Interviewer: A phenylalanine on one of the target's helices meets several binder side chains at once. What are we looking at?

Designer: A bacterial BrnT family toxin with a nanobody against it. The structures and binding outcomes here are all computed, and none is measured.

Interviewer: The target sequence is: MHERRFSWGANKAEANQQKHGVRFTDAVFVFGDPYRTERLDDRYGYGEERWVTTGMVRGRVLVVVYTEDTDEDNTTRLISARRARRDEQEGHYRARHRGS

The starting nanobody is: QVQLQESGGGLVQAGGSLRLSCAASGSISSFYYIGWYRQAPGKQRELVAVIHNNIIAQADSVKGRFTISRDNAKNTVYLQMDSLRPEDTAVYYCNAESKYIPGENYWGQGTQVTVSS

A model of the two together, with the target as the first chain:
């Protein structure tokens, strides 16, 4: 099990809390969910890959957008985080039961 | 009642190092996360670093200079601060969030770190 390092800009964290009501100090722990899923998000501009992960933190399913910071020892940078919509929650929950 | 006690603060010259310790009154594995915030005069309290299991989150401003670690046997979390700068001058607070009650936080009394040029 590898130790994972995460970071974010304070302004982005504050904006995310105001817009979505999700703290990055909660969102970061989505990466501790063994049933989390991820997909490439190619909506963002060229020059970096962005990823979307869906996982559970303290009973809530979150959707987190992130990127890898190539200037650090594989530090993951959080970009945004929100609560999953009902259909996303149900999809994650079904996947969770199949994997158990 | 959870109690957190910081130690290790002091006066140090720029470029120097300090190691902060936070002793918890109970098992640190019972927290949702534990770590460090700091507050400089006239500024808002800001994240420095937090740890839970294999996940570490830290402020961009301290990446590569500060390292958070823990010793479960001693119920203690450490903050190794290297390459200190005058802008790191602040009161450093140990902080933990309850595993059982989301949003319930525990705070130490704080330890002063002063970095002189």
């Amino acid at each position: 099990m590898h130790e994972r390092r995460f970071s974010w800009g304070a302004n982005k964290a504050e904006a995310n809390q105001q817009k979505h009501g999700v703290r990055f100090t909660d969102a970061v722990f989505v990466f501790g969910d063994p049933y989390r899923t991820e997909r490439l998000d190619d909506r963002y501009g060229y020059g970096e890959e962005r990823w979307v992960t869906t996982g559970m933190v303290r009973g809530r399913v979150l959707v987190v957008v992130y990127t890898e910071d190539t200037d650090e020892d594989n530090t993951t940078r959080l970009i945004s985080a929100r609560r999953a919509r009902r259909d996303e929650q149900e999809g994650h929950y079904r996947a969770r039961h199949r994997g158990s | 009642q959870v109690q957190l006690q910081e130690s290790g603060g002091g006066l140090v010259q720029a470029g120097g190092s300090l190691r902060l310790s936070c002793a918890a009154s109970g098992s640190i594995s019972s927290f949702y996360y534990i770590g460090w915030y700091r507050q400089a005069p006239g500024k808002q309290r800001e994240l420095v670093a937090v740890i839970h299991n294999n996940i570490i989150a830290q402020a961009d401003s301290v990446k590569g200079r500060f390292t958070i670690s823990r010793d479960n046997a001693k119920n203690t979390v450490y903050l190794q601060m290297d390459s200190l700068r005058p802008e790191d001058t602040a009161v450093y607070y140990c902080n933990a969030e309850s595993k059982y009650i989301p949003g319930e936080n525990y705070w130490g009394q704080g330890t002063q770190v002063t970095v002189s040029s």

How do they meet?

Designer: Numbering runs sequentially along each chain, with no antibody scheme. That phenylalanine is the target's F29, touched by the binder's CDR1 and CDR2. CDR2 also pairs with the target strand running from R4 to W8, while CDR3 meets the target's R23 and R58. Each step edits the template, meaning the best design so far, and is compared with it.

Interviewer: Start with Y32H+I56V+K99A. In CDR1, Y32 hydrogen-bonds to target D26 and rests on F29 and R58. I56 in CDR2 pairs with the target strand, and K99's backbone in CDR3 bonds to target R58. Do these edits reduce predicted affinity?

Designer: No, they raise it, and this becomes the template. H32 and V56 keep their predecessors' contacts, A99 only grazes R58, and binder Y33 gains target T25. Removing a positive charge near R58 may help, but no edit can take sole credit.

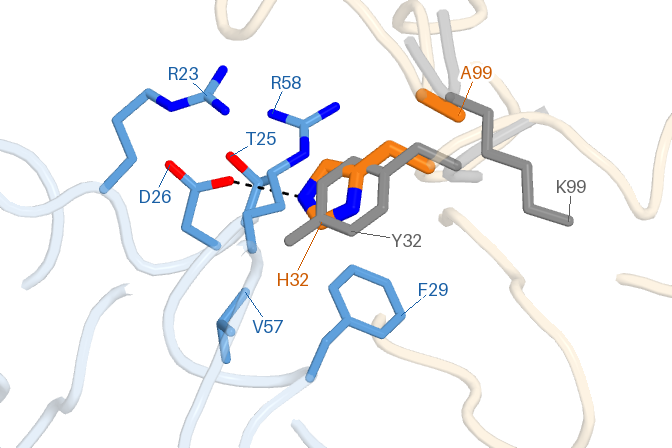
Y32H and K99A near target D26, F29 and R58, with old side chains gray, new ones orange and target residues blue. The close-ups each come from a single predicted structure, whose polar contacts are dashed; only those that persist from model to model count as bonds in the text.

Interviewer: Next is I55V+V56R. I55 lies against target F6, F29 and F31, and V56 touches E3 while pairing with the strand. Harmful or helpful?

Designer: Very harmful, the prediction says, with no reliable bound arrangement. Valine may underfill the aromatic patch, or arginine may be repelled by the target's R4 and R5.

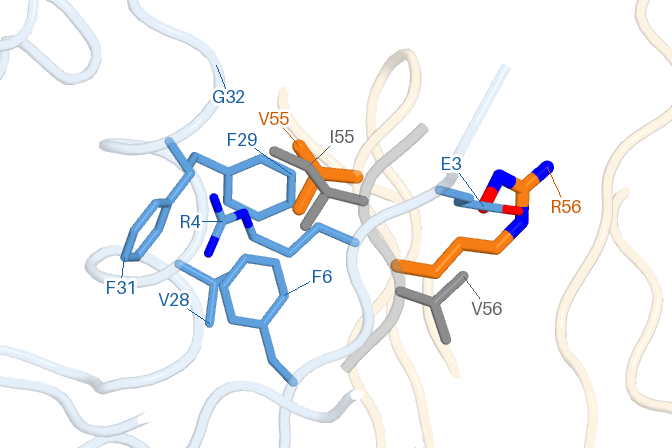
I55V and V56R with target R4, F6, F29 and F31.

Interviewer: Y33 touches target T25 and F29. N54 touches M1 and hydrogen-bonds to the target backbone at H2 and R4. Does Y33N+N54D cost us anything?

Designer: Yes, much predicted binding is lost. N33 no longer reaches T25, and D54 drops the bond to H2. Aspartate lacks asparagine's side-chain donor, which could explain that, though losing the tyrosine ring may matter as much.

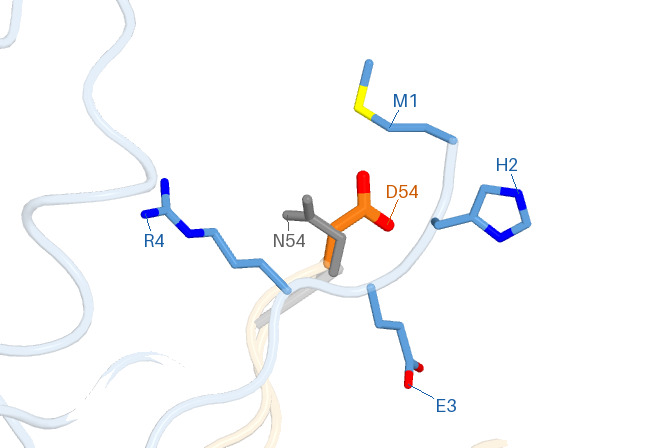
N54D with target M1, H2, E3 and R4.

Interviewer: H52, in CDR2, sits against target F29. Is the H52M variant expected to bind more tightly than the template?

Designer: No, far more weakly. Methionine still touches F29, but binder H32 loses its bond to target D26, Y33 leaves T25 and I55 leaves F29. Apparently a greasy side chain alone cannot keep this neighborhood in place.

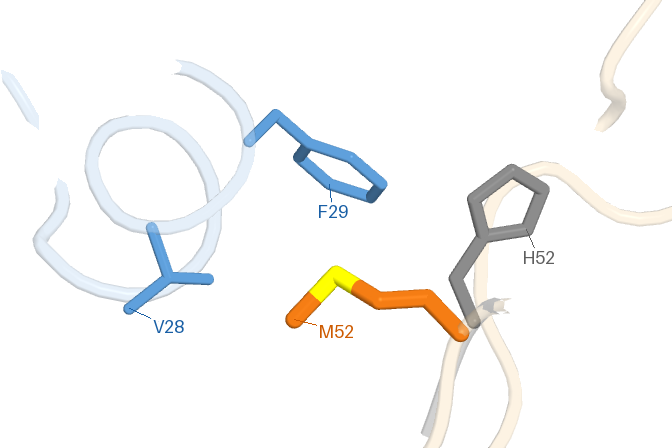
H52M with target V28 and F29.

Interviewer: Binder V56 pairs with the strand, and A57 touches target W8. Which way does predicted affinity move with V56I+A57V?

Designer: Sharply downward. The strand pairing survives, but binder L47 loses target W8, I55 loses F31, and H32 loses its bond to D26. The starting design accommodated I56, so I suspect valine is too bulky at binder position 57.

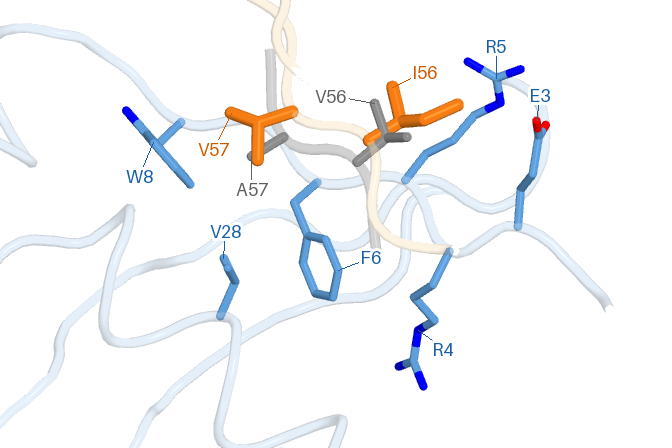
V56I and A57V with target R4, R5, F6 and W8.

Interviewer: Now Y33R+E97Y+P102A. Y33 touches target T25 and F29. In CDR3, E97 forms salt bridges with target R23 and R58, and P102 leans on R58. Does this reduce modelled affinity?

Designer: Yes, drastically, leaving no trustworthy pose. Tyrosine cannot replace the charge pairing, and R33 adds positive charge to a binder facing arginines. Either could be responsible, as could losing proline's rigidity.

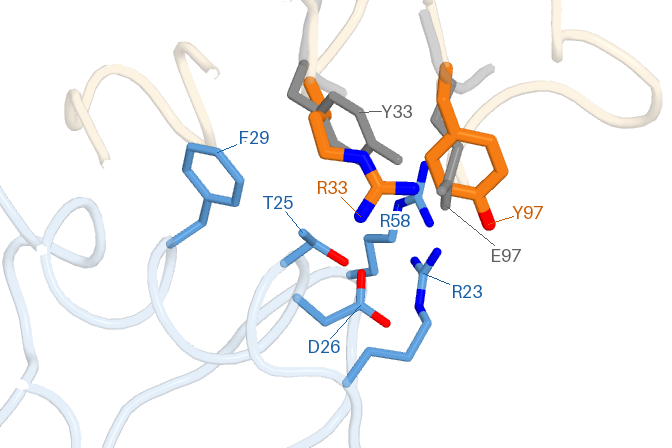
E97Y and Y33R, laid onto the earlier design's pose, with target R23, F29 and R58.

Interviewer: H32 bonds to target D26 and touches F29 and R58. Is H32F harmful or helpful?

Designer: Neither, by the prediction, so the template stays. Phenylalanine gives up the D26 bond and adds contact with target V57. Extra nonpolar contact seems to offset the lost hydrogen bond.

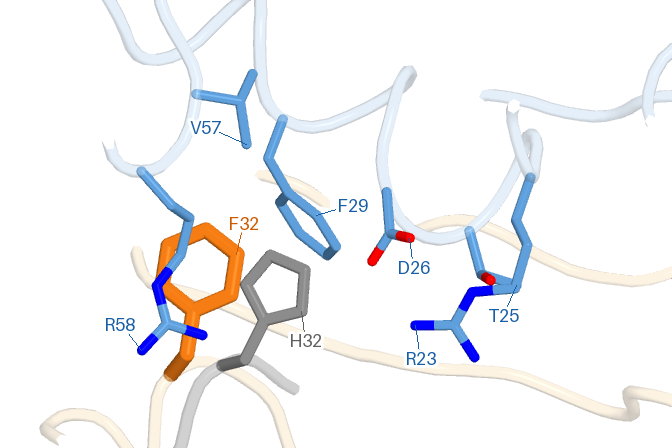
H32F with target D26, F29, V57 and R58.

Interviewer: Then H52R+I55E+G103K. H52 touches target F29, I55 meets the target's phenylalanines, and G103 in CDR3 just brushes R58. Is there a cost?

Designer: Yes, a heavy predicted loss, and no dependable complex emerges. Placing glutamate among aromatic rings is my main suspect, although lysine near R58 could also hurt. This says little about R52 itself.

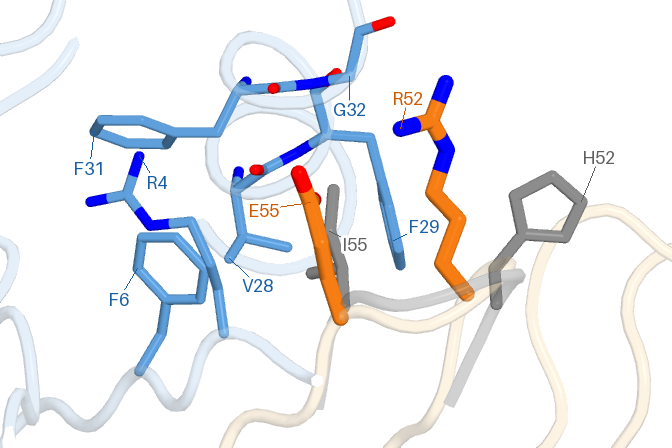
I55E and H52R, laid onto the earlier design's pose, with target F6, F29 and F31.

Interviewer: Consider N54H+I55L+S98G. N54 holds target M1, H2 and R4, I55 occupies the aromatic patch, and S98's backbone in CDR3 bonds to target R58. Is the variant predicted to bind more tightly?

Designer: No, much more weakly. L55 retains the aromatic contacts and G98 the backbone bond, but H54 lets go of M1 and H2. That loss is a plausible cause, though leucine's shape or glycine's flexibility could contribute.

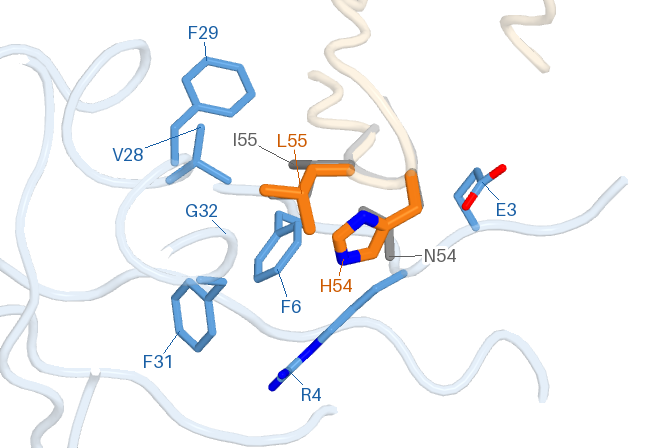
I55L and N54H with target R4, F6, F29 and F31.

Interviewer: H32 contacts target D26, F29 and R58, and S98 bonds to R58 too. Where does predicted affinity go with H32G+S98P?

Designer: Far down. Both new residues merely skim R58. Glycine leaves no ring to cover F29, and proline restricts the backbone, which may be why the bond from position 98 disappears.

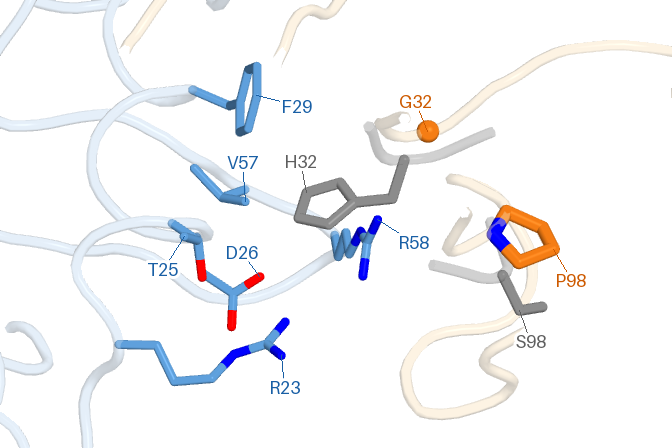
H32G and S98P with target D26, F29 and R58.

Interviewer: What about H32F+H52R? Both histidines touch target F29, and H32 also meets D26 and R58. Does the pair reduce predicted affinity?

Designer: No, it raises it, giving a new template. F32 covers target F29, V57 and R58, R52 stays on F29, and binder D60 gains a backbone bond to W8. Since H32F alone is neutral, R52 appears to make the difference, at least alongside F32. Its flat, charged tip may suit an aromatic ring in a way methionine cannot.

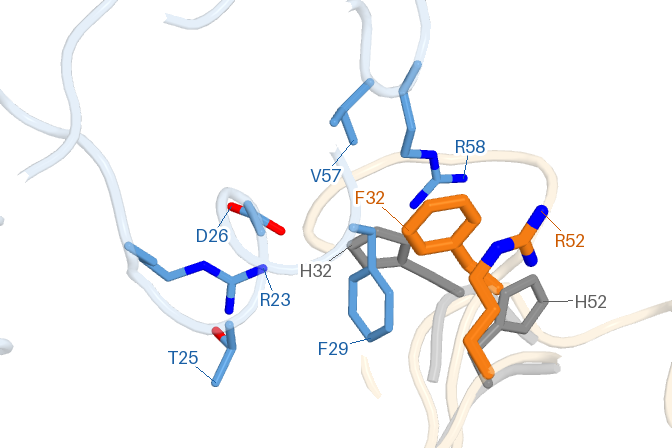
H32F and H52R with target D26, F29, V57 and R58.

Interviewer: E97 bridges to target R23 and R58, but also sits near the like-charged D26. Is E97K harmful or helpful?

Designer: Severely harmful in the model, which finds no convincing placement. This edit stands alone, so the inference is firmer: pairing with the arginines seems to matter far more than any repulsion from D26.

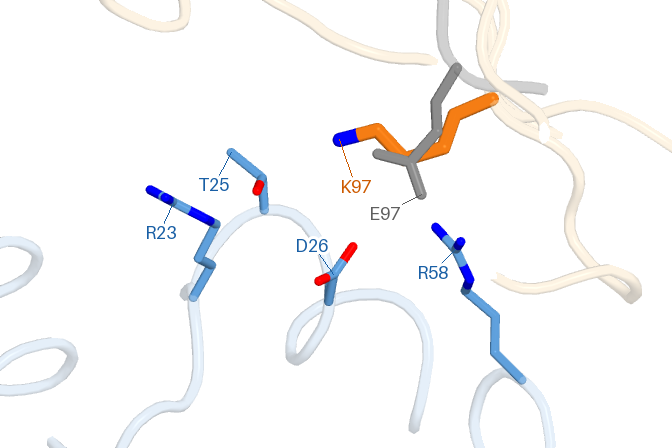
E97K with target R23, D26 and R58.

Interviewer: Take V50F+Q58W+P102E. In CDR2, V50 hardly reaches target F29, and Q58 pairs its backbone with F6. P102 rests on target R58. Do we lose anything?

Designer: Yes, a great deal of predicted binding. Yet F50 meets target W8, T25, V28 and F29, W58 meets R5, and E102 forms a salt bridge with R60. Meanwhile binder I55 loses target F31, and A99 its bond to R58. The added bulk may displace better contacts.

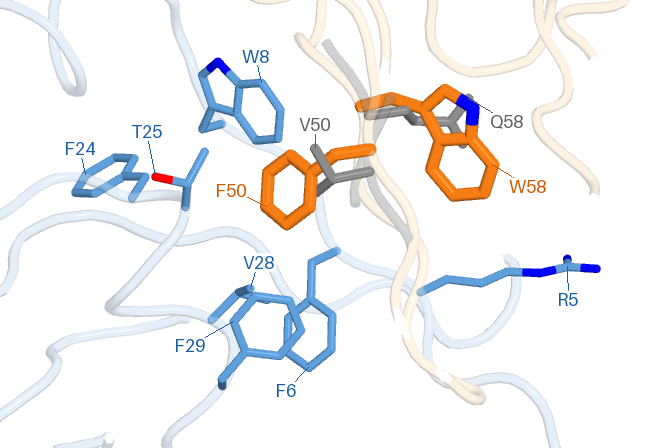
Q58W and V50F with target R5, W8, T25 and F29.

Interviewer: N105, in CDR3, has no lasting contact with the target. Does N105H bind more tightly?

Designer: No, predicted binding is essentially unchanged, and the edit is not kept. Histidine adds a hydrogen bond to target R23, perhaps worth little at the rim, where water competes.

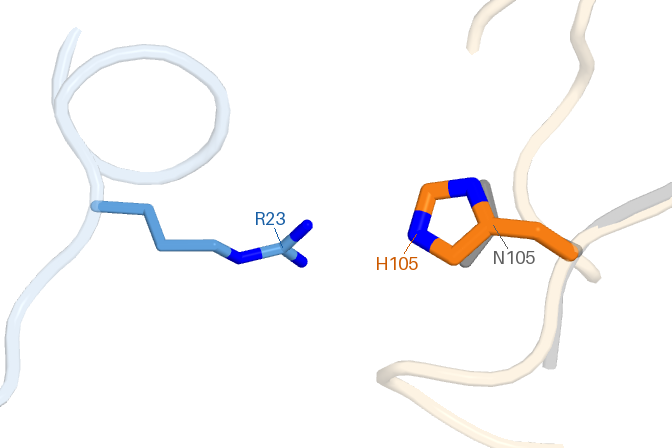
N105H with target R23.

Interviewer: Now F32Y+I55A+S98Y. F32 covers target F29, V57 and R58, I55 fills the aromatic patch, and S98 bonds to R58. Which direction does expected affinity move?

Designer: Steeply downward, without a credible pose. The starting design tolerated Y32, so suspicion falls on alanine leaving a gap at 55, or on tyrosine's bulk at 98.

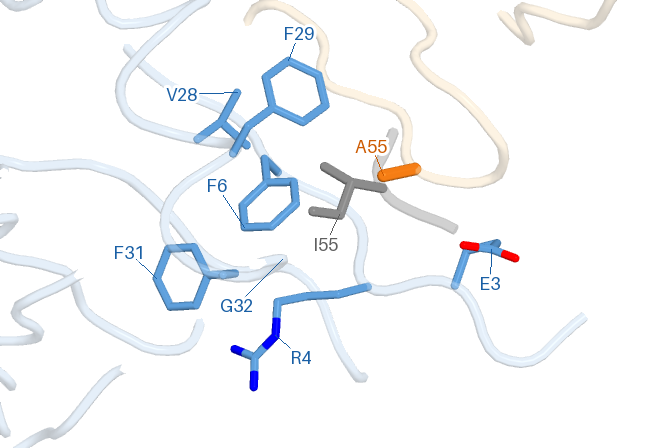
I55A with target F6, F29 and F31.

Interviewer: S98 reaches target R58 through its backbone. Does S98D alone reduce predicted affinity?

Designer: No, it leaves it about as is, and serine stays. D98 keeps the backbone bond but forms no salt bridge, so its charge apparently has nothing to work on.

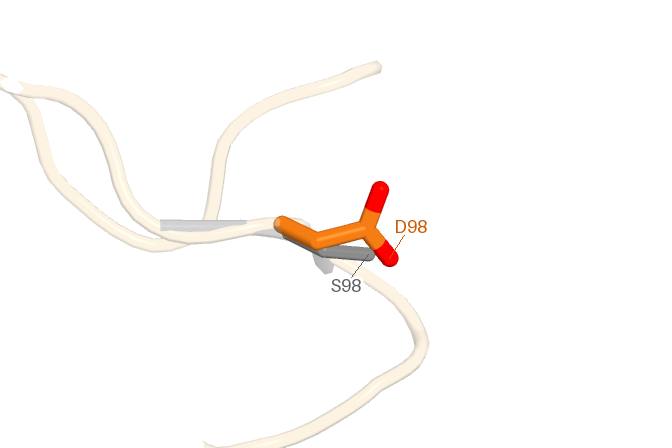
S98D, with no target residue close enough to be drawn.

Interviewer: V50 is at the fringe of target F29, and P102 lies against R58. Is V50Y+P102I harmful or helpful?

Designer: Strongly harmful, as computed. Y50 reaches target T25 and I102 keeps R58, but binder A57 loses target F6, and D60 its backbone bond to W8. A ring at 50 may pry the strands apart. However, both variants with such a ring also replace P102, so the causes remain tangled.

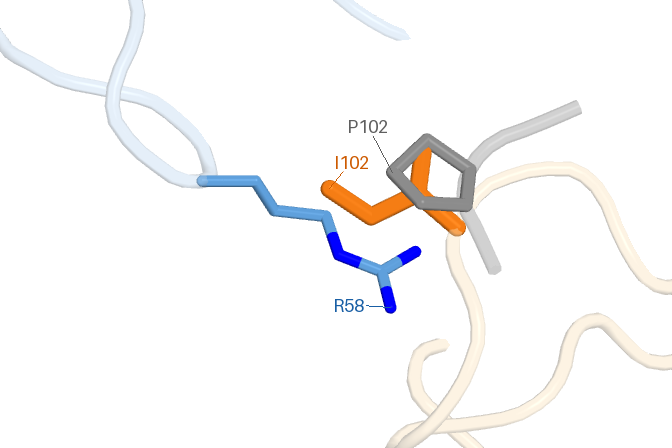
P102I with target R58.

Interviewer: A59, in CDR2, only grazes target W8. Does A59I cost us anything?

Designer: No, it gains predicted binding and becomes the template. I59 itself only brushes target W8 and A10, but binder Q58 gains a backbone bond to W8, and Y33 regains T25. Isoleucine favors strand conformations, so it may steady the pairing.

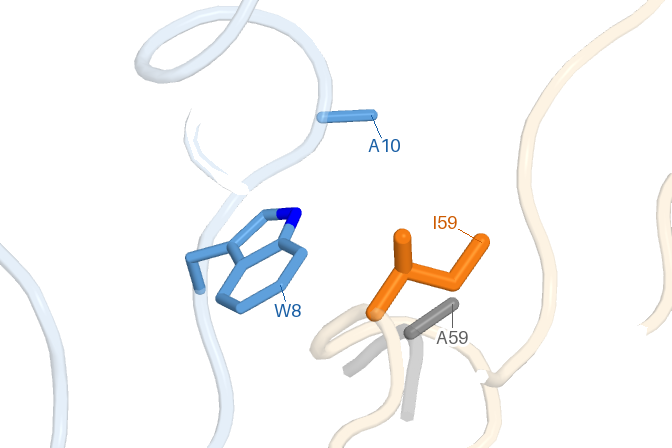
A59I with target W8 and A10.

Interviewer: F32 sits on target F29, V57 and R58, and S98 bonds to R58. Is F32M+S98R predicted to bind more tightly?

Designer: No, binding is weaker. R98 keeps the backbone bond, but M32 makes no stable contact, and binder A99 loses its bond to R58. Flexible methionine seems a poor substitute for a ring, and the added positive charge may also hurt.

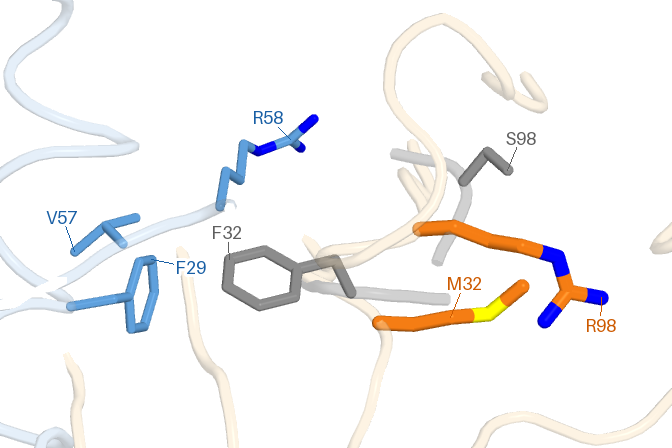
F32M and S98R with target F29, V57 and R58.

Interviewer: Which design comes out best overall?

Designer: The one carrying Y32F+H52R+I56V+A59I+K99A. It is predicted to bind far better than the start, with a confidently modelled interface.

Its sequence is: QVQLQESGGGLVQAGGSLRLSCAASGSISSFFYIGWYRQAPGKQRELVAVIRNNIVAQIDSVKGRFTISRDNAKNTVYLQMDSLRPEDTAVYYCNAESAYIPGENYWGQGTQVTVSS

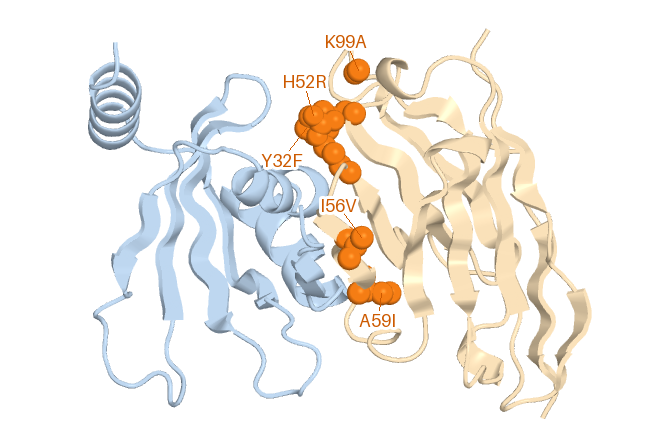
The whole final complex, with the target pale blue, the binder pale orange and side chains that differ from the start as orange spheres.

Interviewer: So what does this target want from a binder?

Designer: The predictions favor cover for the target's aromatic patch: a ring at binder position 32, tyrosine at 33 and arginine at 52 around F29, with isoleucine at 55 against F6, F29 and F31. They favor continuous backbone pairing with target R4, F6 and W8, supported by binder N54, V56, a small A57, Q58, I59 and D60. They also favor glutamate at 97 between target R23 and R58, with the backbone at binder 98 and 99 free to bond to R58.

The clearest things to avoid are lysine at 97 and methionine at 52. Evidence from combined edits also argues against shrinking or charging 55, removing the ring at 32 or 33, replacing N54 or P102, and adding bulk at 50 or 57. An extra contact is not enough by itself: the predictions favor edits that leave the strand pairing, aromatic packing and central salt bridges intact.